Biochemist: The target is a STAS domain-containing protein from Amycolatopsis, with this sequence: MSRPTKGTAVVKANGEVDLGTAPRLWDMLSQRLHGSGTTVIVNLSELEFFGATGVRVLERAQLLAEDRHTLLFVFPGECRSARRMLDLCDREALHVL

The starting minibinder has this sequence: PTPEEVVGSKEYRRLVTKRFLGVARRFRAFAKKHGMSEDEFMEILNAALEIIKEETLNKLLAQ

Structural biologist: All the structures and the effects of each swap are computed predictions, not measurements.

Biochemist: What does Val23Thr do in the binder's second helix?

Structural biologist: It makes no real predicted difference, so the parent sequence keeps valine. Threonine has a similar branched shape and rests against the target's Leu97 just as valine does.

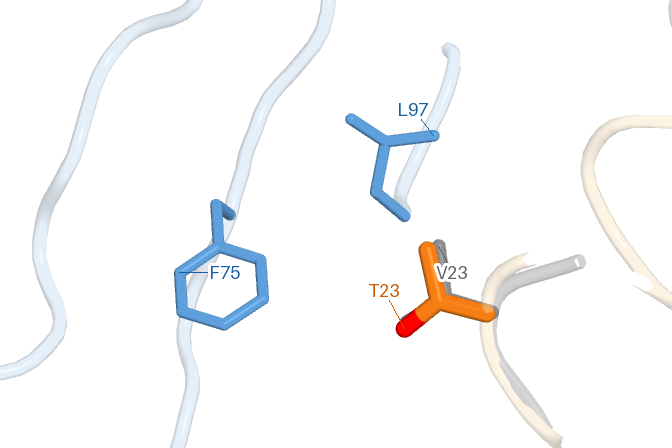
Val23Thr beside target Phe75 and Leu97, with the old side chain in gray, the new one in orange and target residues in blue. Dashes in these pictures mark polar contacts in a single prediction; only those that persist from model to model count as bonds in the text.

Biochemist: And Glu40Lys, in the third helix?

Structural biologist: That is a predicted gain, and Lys40 joins the parent sequence. Glutamate only grazes the target's Thr39 and Leu71, whereas lysine hydrogen-bonds to Thr39. Its longer reach and donor group probably suit that hydroxyl.

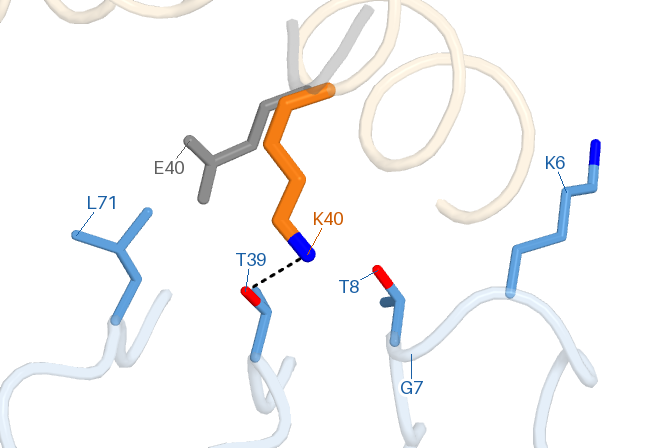
Glu40Lys with target Lys6, Gly7, Thr8, Thr39 and Leu71.

Biochemist: How does Phe27Ser fare, back in the second helix?

Structural biologist: It brings a large predicted loss and is dropped. Phenylalanine lies against the target's Phe73 and Leu97, while serine hardly reaches Leu97. A small polar group likely leaves this hydrophobic patch uncovered.

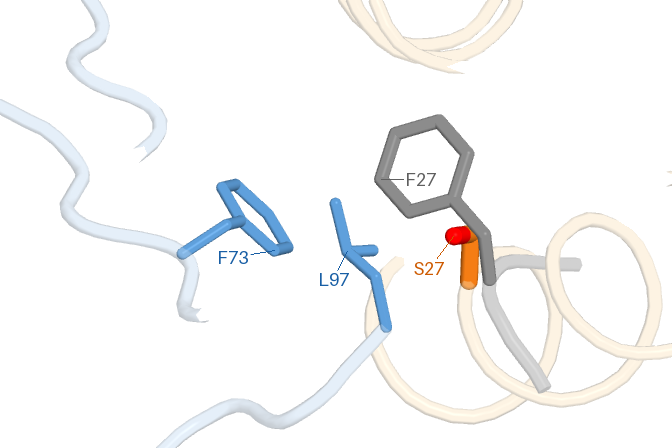
Phe27Ser beside target Phe73 and Leu97.

Biochemist: What about Lys33Arg + Glu55Arg, in the second and third helices respectively?

Structural biologist: The prediction stays level, and neither swap is kept. Position 33 loses its salt bridge to the target's Glu92. Position 55 trades a hydrogen bond to the target backbone at Glu78 for one at Ser45, and also touches target Glu46. These changes may offset each other.

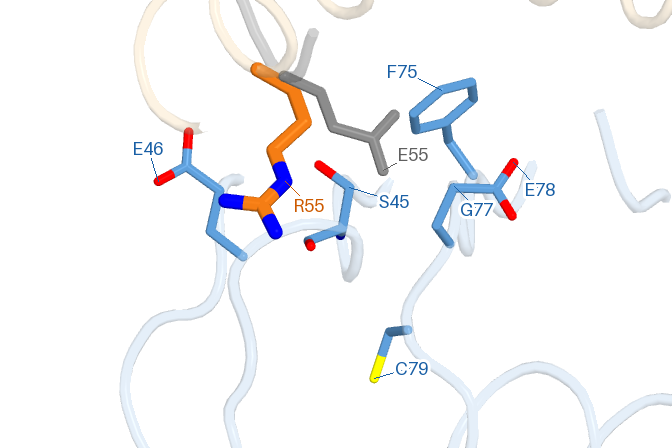
Glu55Arg with target Ser45, Glu46, Phe75, Gly77, Glu78 and Cys79.

Biochemist: What happens with Phe27Pro?

Structural biologist: The predicted loss is large, so phenylalanine stays. Proline gives up the contacts with target Phe73 and Leu97. The binder's Glu43 also loses its bond to the backbone of target Thr8, and its Ile51 and Glu55 part from target Ile41 and Ser45. Proline lacks the backbone hydrogen a helix relies on, which could explain such widespread disturbance.

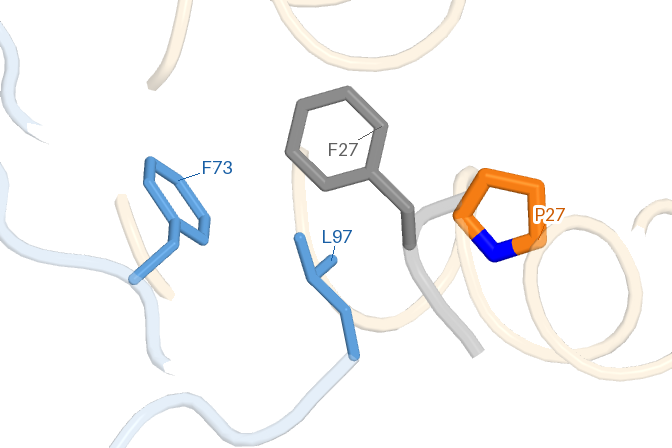
Phe27Pro beside target Phe73 and Leu97.

Biochemist: The next round is Ile51Asn + Lys59Arg, both in the third helix. How does it go?

Structural biologist: It gives a large predicted gain, and both swaps enter the parent sequence. Isoleucine sits among the target's Val10, Ile41, Asn43 and Phe75; asparagine keeps the Phe75 contact and hydrogen-bonds to Asn43. At 59, lysine just brushes target Glu78, while arginine leans on it and bonds to the backbone of target Ser45. Either new hydrogen bond could help, and this round cannot divide the credit.

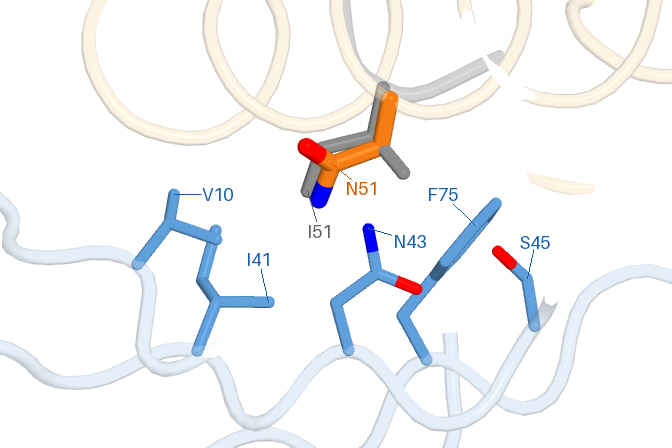
Ile51Asn among target Val10, Ile41, Asn43, Ser45 and Phe75.

Biochemist: And Phe27Trp?

Structural biologist: Neither a gain nor a loss is predicted, so it is not adopted. The binder takes a different pose, however, with tryptophan away from target Phe73 and Leu97 and without a lasting partner. The bigger ring may not fit the original arrangement. The contacts do not explain why the result holds level.

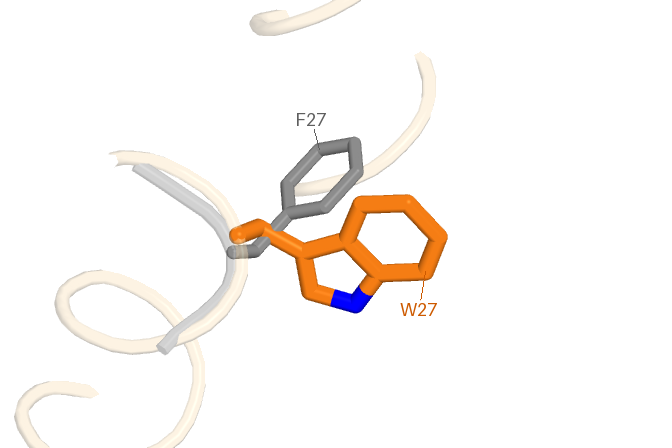
Phe27Trp, with the old binder laid onto the new pose and no target residue near enough to draw.

Biochemist: What does Glu54Phe do in the third helix?

Structural biologist: It causes a large predicted loss, and glutamate stays. Glu54 forms a salt bridge with the target's Lys12, despite lying near the target's acidic Glu46. Phenylalanine touches Glu46 but forfeits the bridge, and the binder's Asn58 stops resting against Glu46. The charge pair seems worth more than relief from the repulsion.

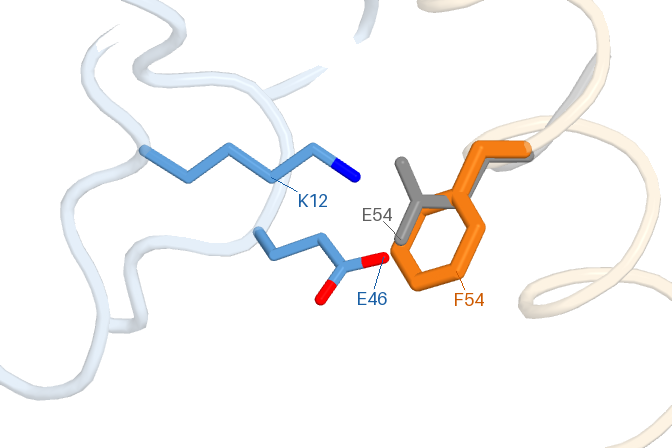
Glu54Phe with target Lys12 and Glu46.

Biochemist: How about Phe27Leu?

Structural biologist: A predicted gain, so Leu27 is carried forward. Leucine keeps the contacts with target Phe73 and Leu97, while the binder's Arg26 now meets Leu97 and its Asn51 settles against target Asn43. A more compact hydrophobic side chain may cover the patch while letting the helices sit closer.

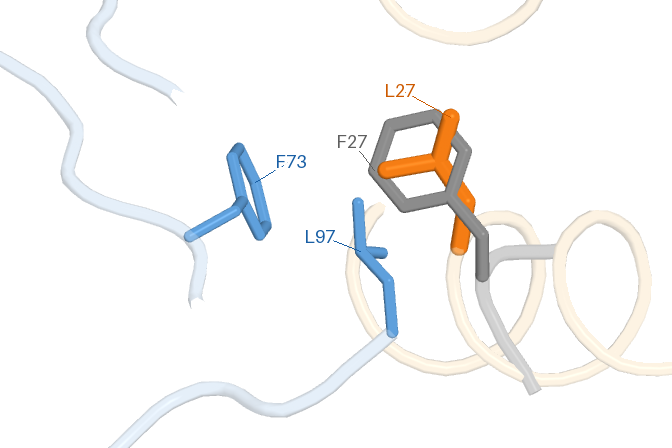
Phe27Leu beside target Phe73 and Leu97.

Biochemist: What comes of Arg19His, in the second helix?

Structural biologist: There is a large predicted loss, and arginine remains. Arg19 lies along the target's Glu78 and forms a salt bridge with it. Histidine still touches and hydrogen-bonds to Glu78, but is mostly uncharged. The binder's Asn51 and Glu55 also lose touch with target Phe75 and Gly77, so the cost may go beyond the missing charge.

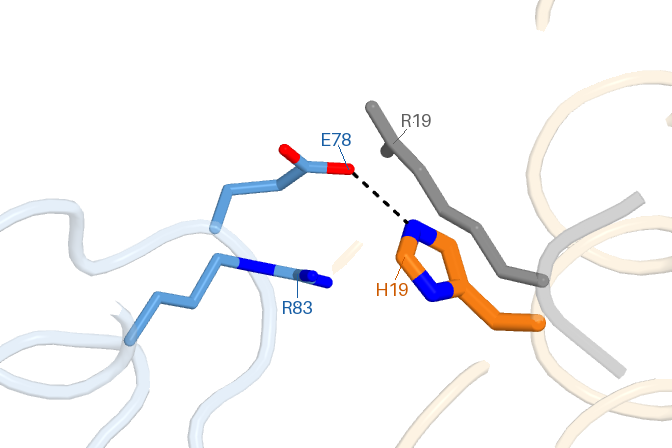
Arg19His with target Glu78 and Arg83.

Biochemist: And Asn51Asp?

Structural biologist: The swap is rejected with a large predicted loss. Aspartate keeps the hydrogen bond to target Asn43 and the contact with target Phe75, so the local contacts do not explain it. Partly burying a charge may be costly, and farther along, the binder's Glu55 and Asn58 no longer lie against target Glu46.

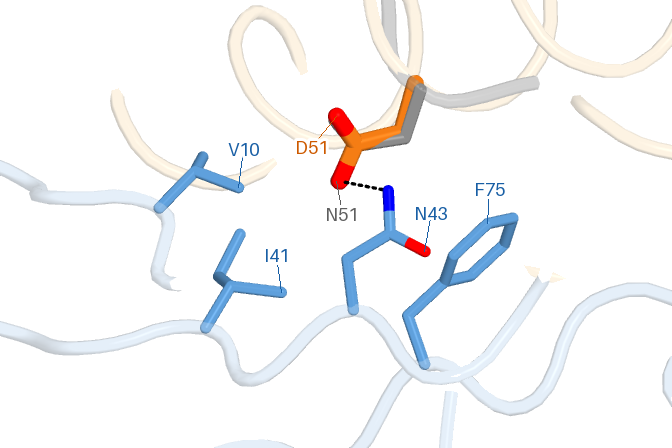
Asn51Asp among target Val10, Ile41, Asn43 and Phe75.

Biochemist: How does Asn51Leu + Arg59Lys compare with the parent sequence?

Structural biologist: It shows a predicted loss, and neither swap is kept. Leucine touches the target's Val10, Asn43 and Phe75, but its side chain cannot hydrogen-bond. Lysine loses the backbone bond to target Ser45 and only skims Glu78. The binder's Glu54 also loses its bridge to target Lys12, and its Asn58 the bond to target Glu46. Either swap could be responsible.

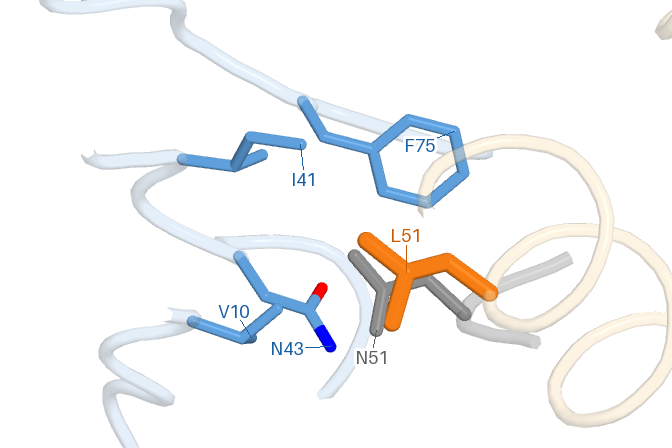
Asn51Leu among target Val10, Ile41, Asn43 and Phe75.

Biochemist: What about Leu27Glu + Phe30Tyr, both in the second helix?

Structural biologist: That pair is a predicted loss and is set aside. In the parent sequence, these two residues cover the target's Leu71, Phe73, His95 and Leu97. Afterward the pose changes, and neither holds on to the target. A charge facing that largely hydrophobic surface is a plausible cause, though tyrosine's hydroxyl may contribute.

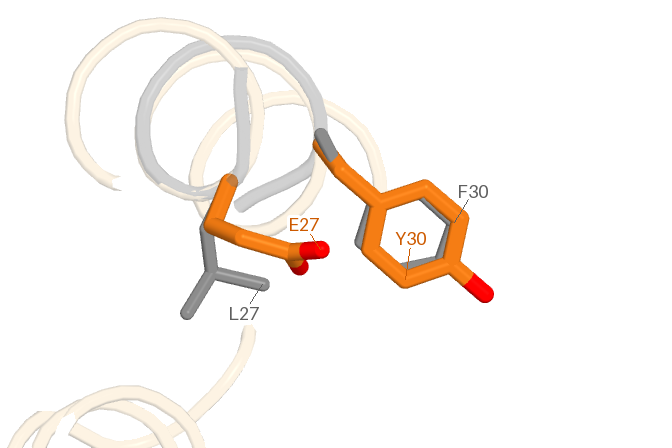
Leu27Glu + Phe30Tyr, with the old binder laid onto the new pose and no target residue near enough to draw.

Biochemist: What does Arg19Ala do?

Structural biologist: It yields a predicted loss, so Arg19 stays. Alanine cannot reach target Glu78, and the salt bridge disappears, as does the contact between binder Glu55 and target Glu46. The loss is milder than with histidine, which suggests that charge is only part of the story here.

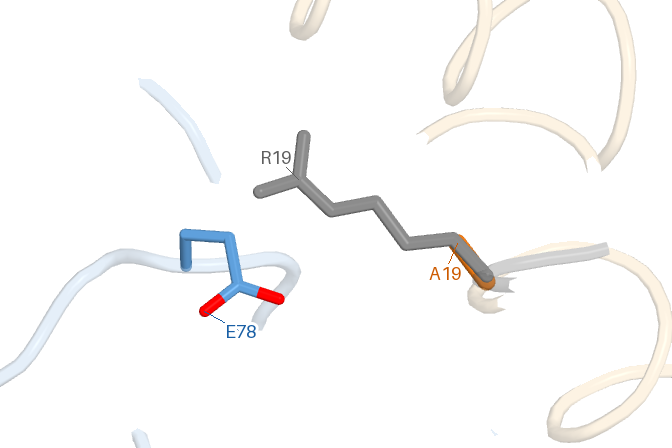
Arg19Ala beside target Glu78.

Biochemist: And the round with Asn51Leu + Glu55Asp?

Structural biologist: The prediction is essentially unchanged, and the parent sequence stands. Leucine touches target Phe75 but loses the Asn43 bond. Aspartate keeps the bond to the target's Glu78 backbone and the Ser45 contact, while covering less of those loops. The binder's Glu54 and Asn58 again lose their polar links, so the contacts do not account for the level result. Since Leu51 is tolerated here with Arg59 present, arginine may be the important half of the earlier pairs, but no round isolates it.

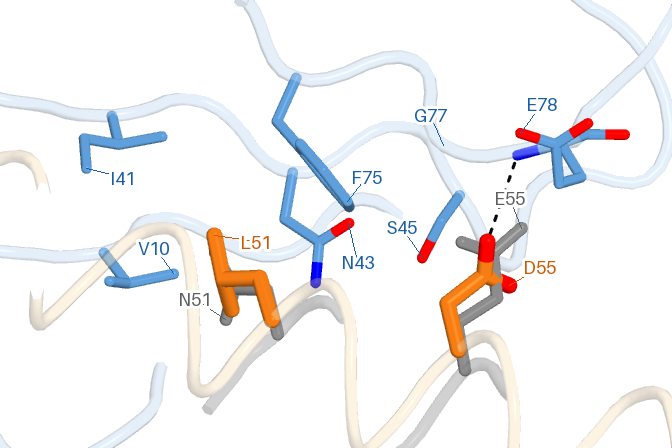
Asn51Leu + Glu55Asp with target Val10, Ile41, Asn43, Ser45, Phe75, Gly77 and Glu78.

Biochemist: How does Glu43Asp turn out, in the third helix?

Structural biologist: It is predicted to be neutral and is not kept. The shorter aspartate lies less snugly against target Gly7 and Thr8, yet still bonds to both the backbone and side chain of Thr8. Those hydrogen bonds appear to matter more than length.

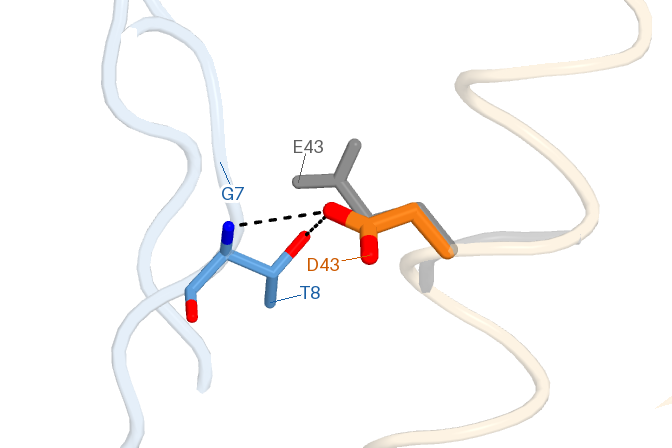
Glu43Asp beside target Gly7 and Thr8.

Biochemist: And Ala48Val, in the same helix?

Structural biologist: No appreciable change is predicted, so alanine remains. Alanine scarcely meets the target's Ile41 and Leu97, while valine fits against its Ile41 and Phe75. There seems to be room for more bulk, but no reward for it.

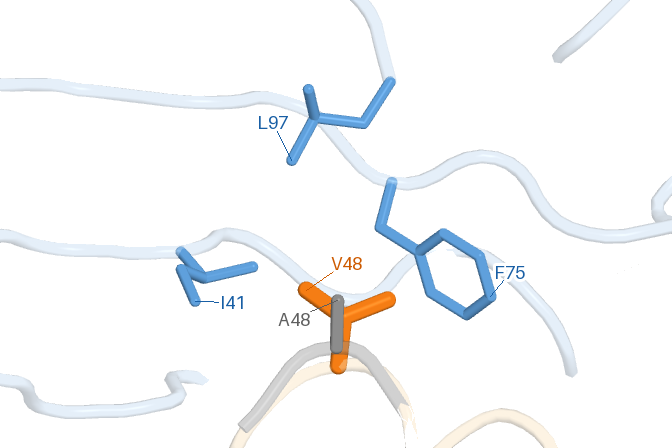
Ala48Val with target Ile41, Phe75 and Leu97.

Biochemist: What happens with Arg19Glu?

Structural biologist: A large predicted loss rules it out. The salt bridge with target Glu78 gives way to two neighboring negative charges, which probably repel. Glutamate does touch target Phe75, and contacts shift along the binder's third helix, but evidently without compensating.

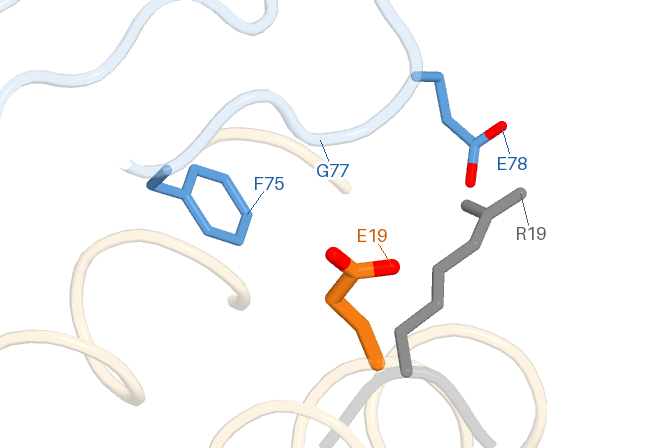
Arg19Glu with target Phe75, Gly77 and Glu78.

Biochemist: What about Gly22Arg + Arg26Lys, in the second helix?

Structural biologist: The prediction comes out about even, and neither is adopted. Where glycine has no stable partner, Arg22 forms a salt bridge with target Glu78 but also approaches the target's positive Arg83, so attraction and repulsion may cancel. Lys26 rests on target Leu97 as arginine does.

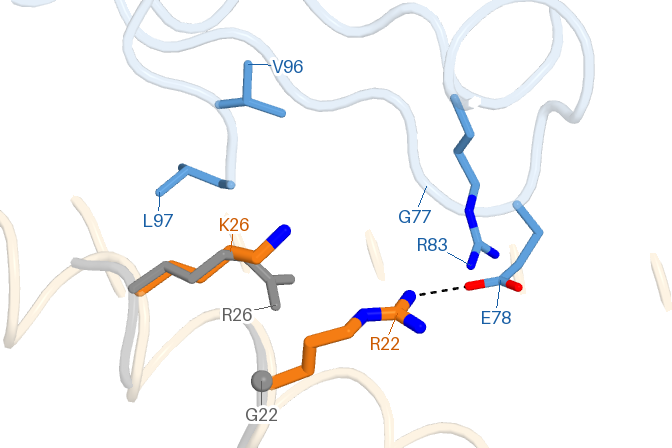
Gly22Arg + Arg26Lys with target Gly77, Glu78, Arg83, Val96 and Leu97.

Biochemist: Which design ranks best overall?

Structural biologist: The one carrying Phe27Leu + Glu40Lys + Ile51Asn + Lys59Arg, a large predicted gain over the start, with a confidently modelled interface. Its sequence is: PTPEEVVGSKEYRRLVTKRFLGVARRLRAFAKKHGMSEDKFMEILNAALENIKEETLNRLLAQ

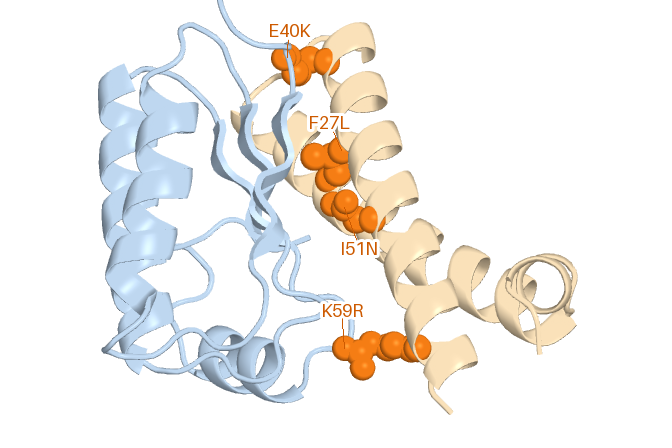
The whole final complex, with the target in pale blue, the binder in pale orange and the side chains that differ from the start as orange spheres.

Biochemist: So what does this target want from a binder?

Structural biologist: The predictions favor a hydrophobic center with polar partners around it. The binder's Val23, Leu27, Phe30, Ile44 and Ile52 cover the surface around target Phe73, Phe75 and Leu97, and leucine does best of the residues tried at 27. At the rim, they favor salt bridges from binder Arg19 to target Glu78 and from binder Glu54 to target Lys12.

They also favor hydrogen bonds along the third helix: lysine at 40, reaching target Thr39 or, in the final model, the Gly7 backbone; either acidic residue at 43 for target Thr8; and Asn51 together with Arg59 for the target's Asn43 and Ser45 backbone. On the binder, they argue against serine or proline at 27, Glu27 combined with Tyr30, aspartate at 51, phenylalanine at 54, and histidine, alanine or glutamate in place of Arg19.